# Interface mutations in a minibinder against a bacterial DinB family protein

The target was a bacterial DinB family protein.

Target sequence: MNNEYLRHTLATINYRFQKSVRNAEDSFGGFSLGKGSRSTNEIIHHMYDVLSATRFFIEREQRKKGTPERLSLTLEIERFIAELKTLDKTLSDKELGIDYSKRLLQGPFSDILTHIGQISMLQRLNDGPIEREDFSSVDIKTGVL

Starting minibinder sequence: MTLREKVVELVADRAGKTPEEFLNVVTEEELDRAIEQLKAQGITPENVKKMSPEQEMAIVFMIYLRW

Co-folded model of the target and the binder:
């Protein structure tokens, strides 16, 4: 299976992301802590921008210039999840070397995972608690997004 | 054109940005460091289009992966 480790990482990102936004209402999209920090919508928009740039870079295709459209929270969530699925398909059709994969982990994937942690914290601060879970024991399956 | 100028044009295009958009975000110190690393790896103004995807990725994502 091409890029099994990277694709399992995408399934892990998807699982953690969906939990971080579970039960969120659109009003959560504008929630922020101020002081130059991003709101929830700004974080997810950024995560999409990073993920989309990553996919086009891997595909060696030219990305449309400019910043993606800003959407409601619900649509930002849907767009990010759809991009995860598209990238998983791209990785199933291409073979990437270990040095390439290390750069993907070091750069875009680590950035996205960090932002998921920020979303989880914002949920709790906005009185939307997320149940504690041992993520290491979850049965995450490659290609199930 | 200098190596710096050629690299900025190539990587900004790969990122879906103009050279101006790229340079407005990335600091000169960051870019200078990246250019020196490319020079050490044998990249010249004449062979810049032969950069590996890994070399390109190290610079292209400067615009996105900022805290």
């Amino acid at each position: 299976m091409n890029n099994e480790y990277l694709r399992h990482t995408l399934a892990t990102i998807n699982y953690r992301f969906q939990k971080s936004v579970r039960n969120a209402e659109d009003s959560f999209g504008g929630f922020s802590l101020g002081k130059g920090s991003r709101s929830t919508n700004e974080i997810i928009h950024h995560m999409y921008d990073v993920l989309s740039a990553t996919r086009f870079f891997i595909e060696r295709e030219q990305r449309k210039k400019g910043t993606p459209e800003r959407l409601s929270l619900t649509l930002e969530i849907e767009r990010f999840i759809a991009e995860l699925k598209t990238l998983d398909k791209t990785l199933s059709d291409k073979e990437l070397g270990i040095d390439y994969s290390k750069r993907l982990l070091q750069g875009p994937f680590s950035d996205i995972l960090t932002h998921i942690g920020q979303i989880s914290m914002l949920q709790r601060l906005n009185d939307g608690p997320i149940e504690r879970e041992d993520f290491s024991s979850v049965d995450i399956k490659t290609g199930v997004l | 054109m200098t190596l710096r100028e050629k690299v900025v044009e190539l990587v900004a295009d790969r990122a879906g940005k103009t050279p101006e958009e790229f340079l407005n975000v990335v600091t000169e110190e960051e870019l200078d460091r990246a250019i020196e690393q490319l020079k050490a790896q044998g990249i010249t103004p004449e062979n810049v289009k032969k950069m590996s995807p890994e070399q390109e990725m190290a610079i292209v994502f400067m615009i996105y992966l900022r805290w």

All structures and changes in binding described here were computational predictions, and none was checked by experiment.

## Binder helix 4 and the end of helix 1

The first variant, V60Y+F61L, changed binder helix 4, where V60 had rested against target F57 and F61 against target A53 and T54. It outperformed the starting design in silico and became the incumbent, the basis for further mutations. Y60 covered all three target residues and hydrogen-bonded to target T54 and the V50 backbone, while L61 met target R103. Tyrosine's combination of a broad ring and a hydroxyl probably suited this patch, although the two mutations were not separated here.

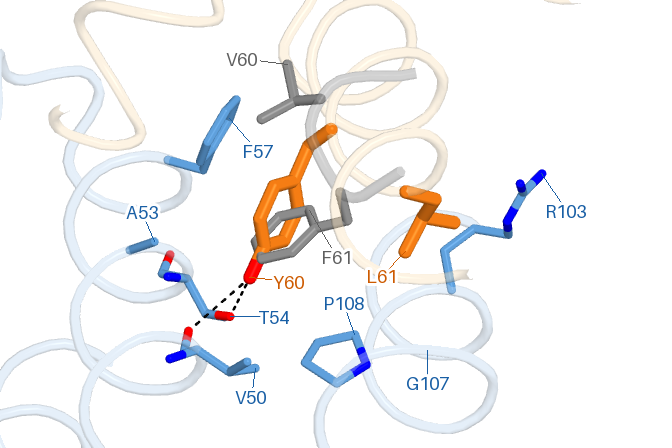
V60Y+F61L, with old side chains in gray, new ones in orange and target residues, including V50, A53, T54, F57 and R103, in blue. In every panel, a dashed line is a polar contact in that particular model; some don't hold up in repeat predictions, and the text doesn't count them.

D13Q+S52Q altered helix 1 residue D13, which hydrogen-bonded to target Q62 and the R63 backbone and formed a salt bridge with target K65, and loop residue S52, which grazed target R60. The variant was expected to be a weaker binder than the incumbent. Q13 kept the hydrogen bonds and Q52 remained peripheral, but the salt bridge disappeared, as did a backbone hydrogen bond between binder K17 and target K65. Loss of these links was a plausible cause.

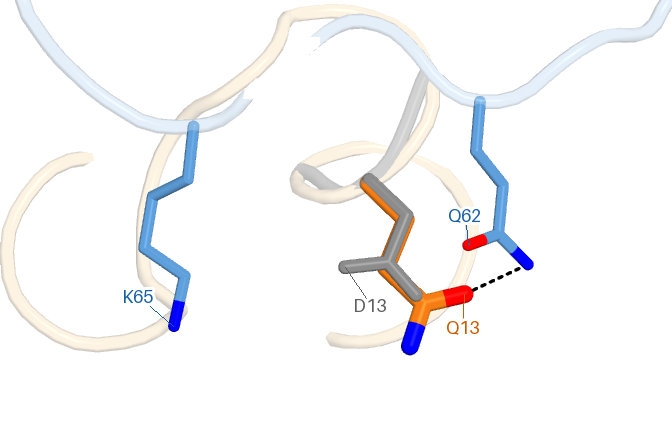
D13Q beside target Q62 and K65.

E54Y replaced a helix 4 glutamate that lay against target Y100. It underperformed the incumbent in silico by a wide margin. The binder could not be placed reliably, so contacts offered no explanation, though a rigid ring may have fitted this site less well than a flexible acid.

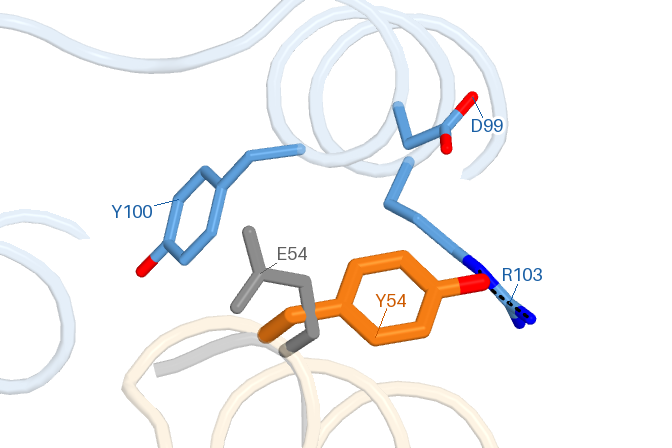
E54Y with target D99, Y100 and R103.

G16L+K17A changed the loop after helix 1, where G16 shared a backbone hydrogen bond with target G66, and K17 made one with target K65 and a salt bridge with target D49. A much weaker binder was expected, and no dependable complex emerged. Losing either glycine's backbone freedom or lysine's charge could have been responsible.

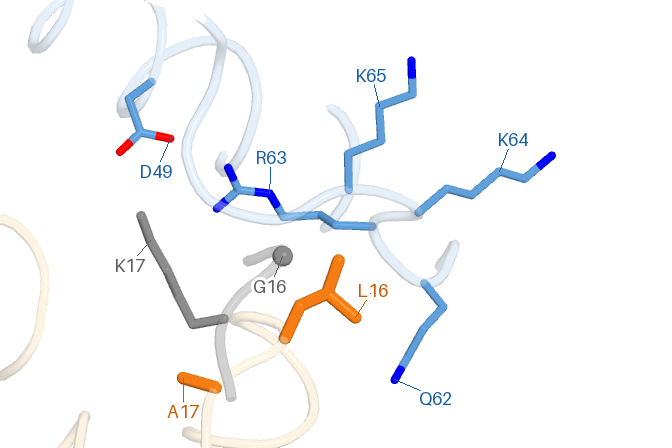
G16L+K17A near target D49 and Q62 to K65.

D13E lengthened the binder aspartate that engaged target Q62, R63 and K65. In silico, it underperformed the incumbent. E13 still touched target Q62 but lost its hydrogen bonds and salt bridge, and binder K17 again lost its bond to target K65. Negative charge alone therefore seemed insufficient, with the reach of the side chain also mattering.

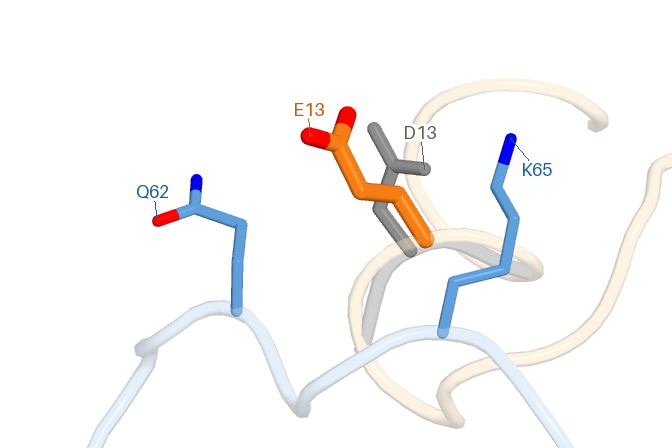
D13E alongside target Q62 and K65.

## The target face around A53 and F57

Y60V removed the binder tyrosine that spanned target V50, A53, T54 and F57, leaving binder L61 in place. This reversion greatly underperformed the incumbent in silico and left the binding mode uncertain. It isolated Y60 as important in this background, probably because valine was too small to cover the same surface.

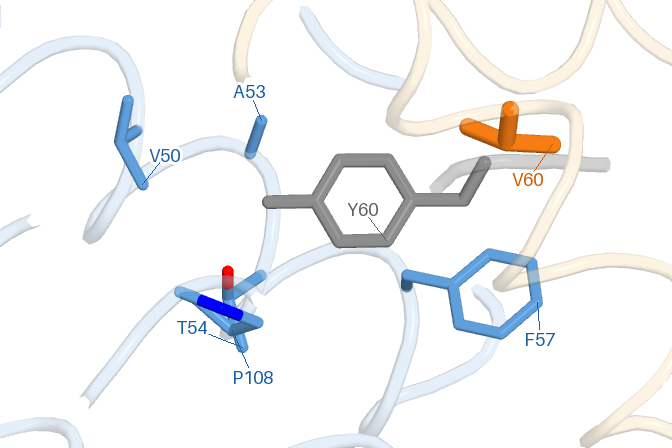
Y60V facing target V50, A53, T54, F57 and P108.

P53D replaced the proline at the start of helix 4, which contacted target R60 and Y100. The variant was expected to be a stronger binder and became the incumbent. D53 stayed against target Y100 and formed a salt bridge with target R60, a charge pairing that likely explained the gain. The binder also shifted, allowing its R14 to hydrogen-bond to the target backbone at F57 and R63.

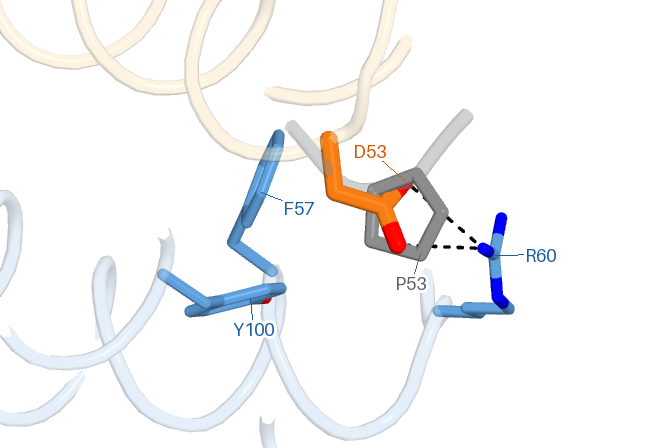
P53D with target F57, R60 and Y100.

A15V enlarged a helix 1 alanine that only brushed target R63 and K64. It underperformed the new incumbent severely in silico. V15 reached target A53 and made a backbone hydrogen bond with target R63, but binder R14 lost both of its recently gained bonds. The branched side chain may have won local contact at the expense of its neighbor's fit.

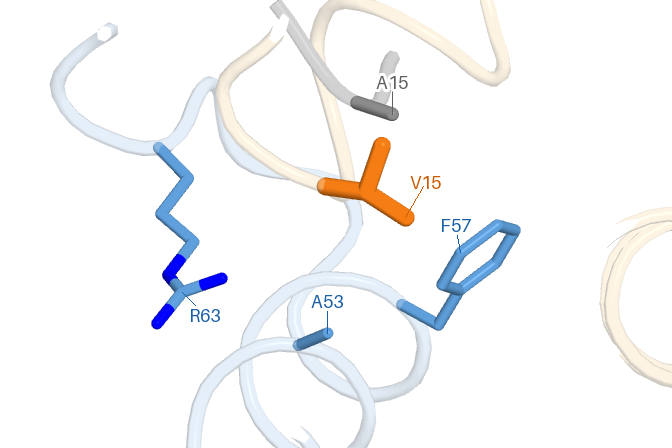
A15V next to target A53, F57 and R63.

## The binder's C-terminal end

Y64H+W67G changed helix 4 residue Y64, which touched target D49, A53 and R63 and hydrogen-bonded to the last, and terminal W67, which lay on target T114 and H115. The pair was expected to give a weaker binder. H64 hydrogen-bonded to target D49 and contacted target V50 and A53, while G67 took over a backbone bond to target R38 from binder R66. Reduced aromatic surface was a possible cause, but neither mutation could be singled out.

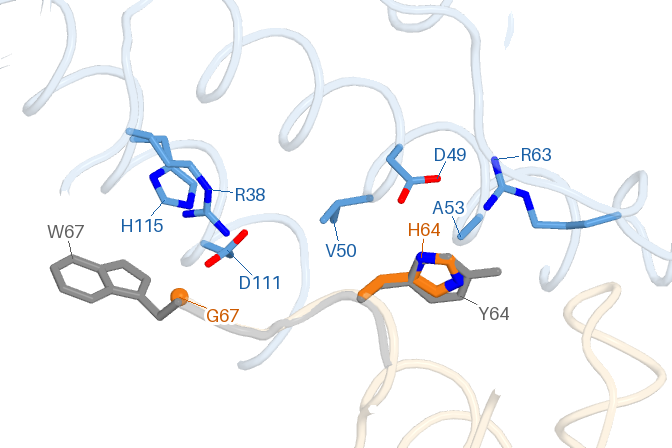
Y64H+W67G among target residues including R38, D49, R63 and H115.

Y64L changed only the tyrosine lying against target D49, A53 and R63. In silico, this variant underperformed the incumbent heavily. L64 scarcely reached target V50 and A53, and the binder moved, with its D13 losing hydrogen bonds to target Q62 while gaining a salt bridge to target K65. In this background, leucine apparently failed to hold the binder in position.

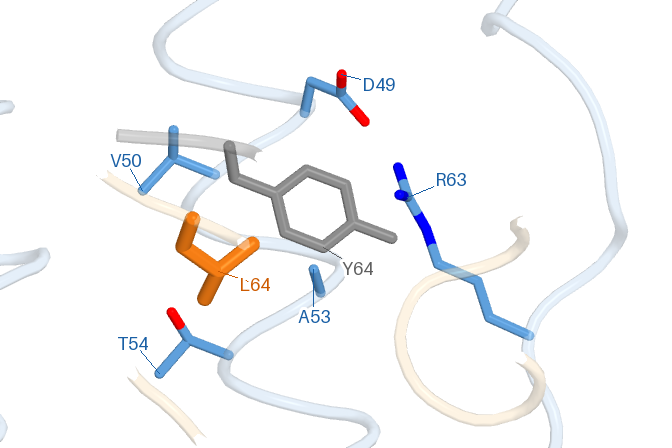
Y64L with target D49, V50, A53, T54 and R63.

## Contacts around target F57, R63 and R103

E56D shortened a helix 4 glutamate that leaned on target F57. It was expected to be a far weaker binder, and its placement on the target was unresolved. Aspartate preserved the charge, so its shorter reach or lower helix propensity may have been the problem.

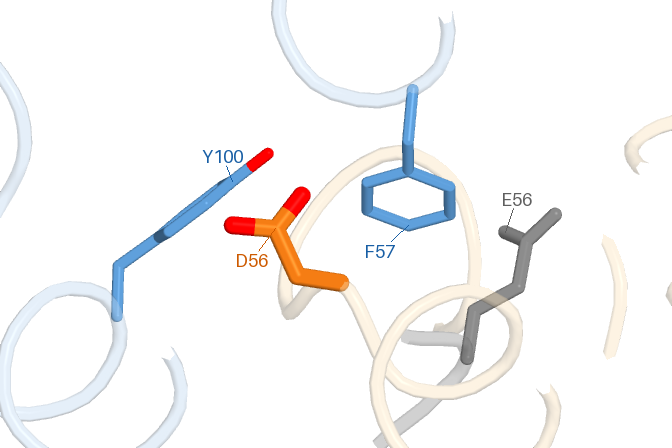
E56D laid onto the earlier design's pose, with target F57 and Y100.

A58P put proline in place of a helix 4 alanine that touched target R103. The variant outperformed the incumbent in silico and replaced it. P58 kept that contact, binder D53 gained contact with target F57 and a hydrogen bond to target Y100, and binder E54 gained a backbone hydrogen bond with target R103. Proline usually disrupts helices, but here it may have adjusted the preceding turn to fit the target.

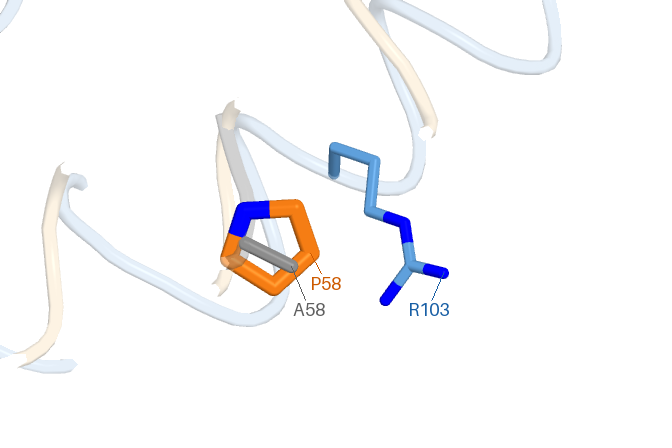
A58P against target R103.

Y64L was then tested with P58 present, again removing the tyrosine's contacts with target D49, A53 and R63. It performed about as well as the incumbent in silico and was not carried forward. This time L64 settled against target D49 and V50. The need for tyrosine thus seemed to depend on how the rest of helix 4 was seated.

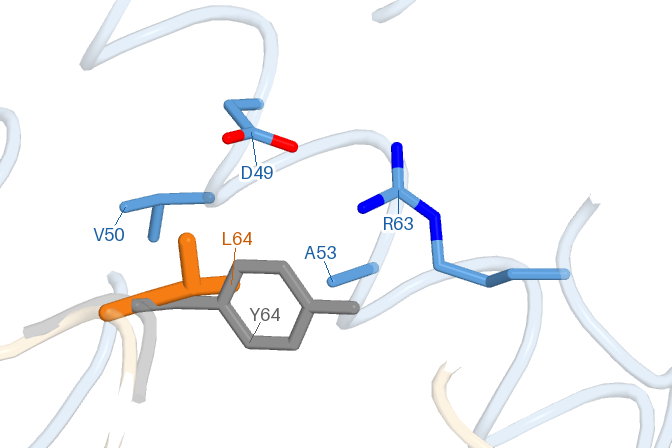
Y64L beside target D49, V50, A53 and R63.

Y60R replaced the binder tyrosine that now covered target A53 and F57 and hydrogen-bonded to the A53 backbone. The result was expected to be a much weaker binder, with no trustworthy model of the complex. A flexible, positive side chain probably suited this nonpolar patch poorly, especially with target R60 and R63 nearby.

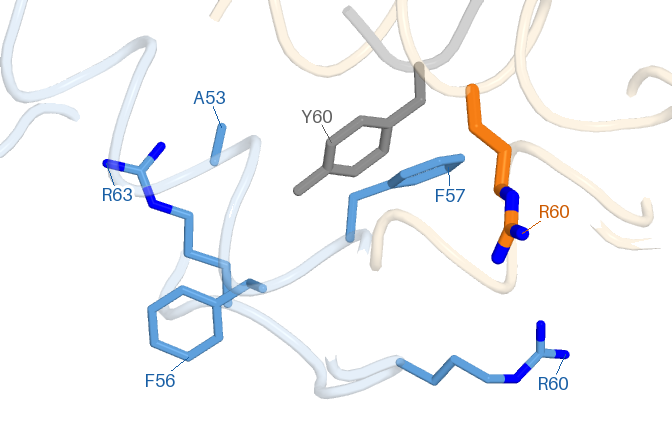
Y60R with target A53, F56, F57, R60 and R63.

R14Y changed a helix 1 arginine that lay on target F57 and bonded to the target backbone at F57 and R63, but sat near the like charge of target R60. It underperformed sharply in silico, and no reliable binding mode was found. Arginine's reach and hydrogen bonding may have outweighed any repulsion.

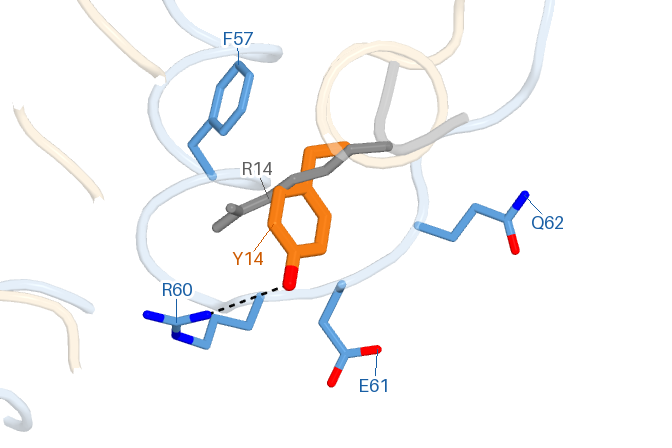
R14Y near target F57, R60, E61 and Q62.

Y60F removed just the hydroxyl from the binder ring resting on target A53 and F57. Predicted binding was essentially unchanged, and the incumbent kept Y60. F60 preserved both contacts without the bond to the target A53 backbone. Together with the valine and arginine results, this suggested that the ring supplied most of the benefit.

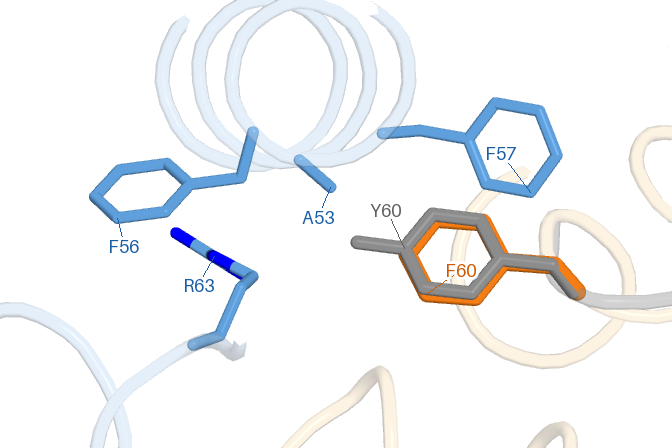
Y60F facing target A53, F56, F57 and R63.

E56K+P58V altered the helix 4 residues that contacted target F57 and R103, respectively. The variant underperformed the incumbent in silico by a large margin. Both new side chains only skimmed those partners, and binder D13 lost its hydrogen bonds to target Q62. The charge reversal, the loss of proline or both could have loosened the fit.

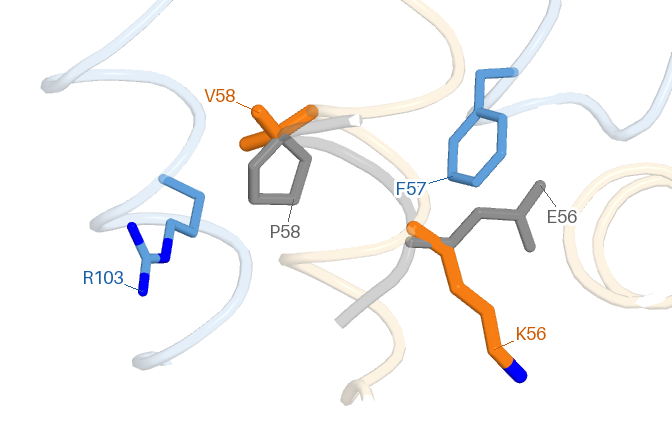
E56K+P58V with target F57 and R103.

## The interface as a whole

The best design carried P53D+A58P+V60Y+F61L and was expected to be a much stronger binder than the starting design.

Final sequence: MTLREKVVELVADRAGKTPEEFLNVVTEEELDRAIEQLKAQGITPENVKKMSDEQEMPIYLMIYLRW

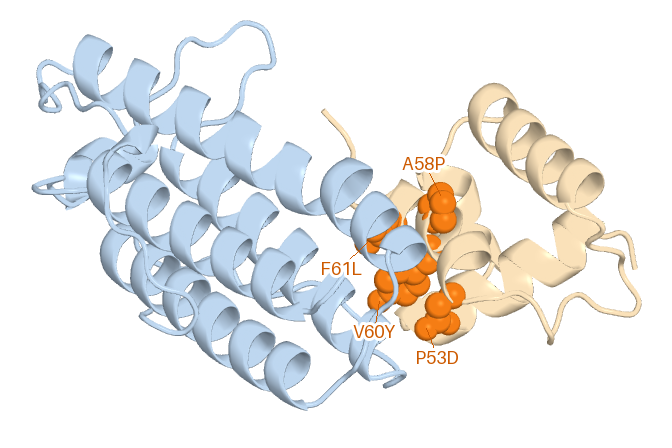
The final complex, with the target in pale blue, the binder in pale orange and side chains that differ from the start as orange spheres.

The predictions favored an interface built on binder helix 4, with an aromatic ring at position 60 over target A53 and F57, aspartate at 53 paired with target R60, and proline at 58 beside target R103. They also favored keeping glutamate at binder positions 54 and 56. Binder M57 and L65 supplied nonpolar contact but were never varied, and L61 was not shown to help on its own. Position 64 accepted leucine in place of tyrosine only once P58 was present.

Around helix 1, the predictions favored retaining binder D13 and R14 for hydrogen bonding to target F57, Q62 and R63, along with a small alanine at 15 and the original G16 and K17 loop. They disfavored a small or positive residue at binder position 60, tyrosine at 14 or 54, added bulk at 15, and even charge-preserving changes of length at 13 and 56.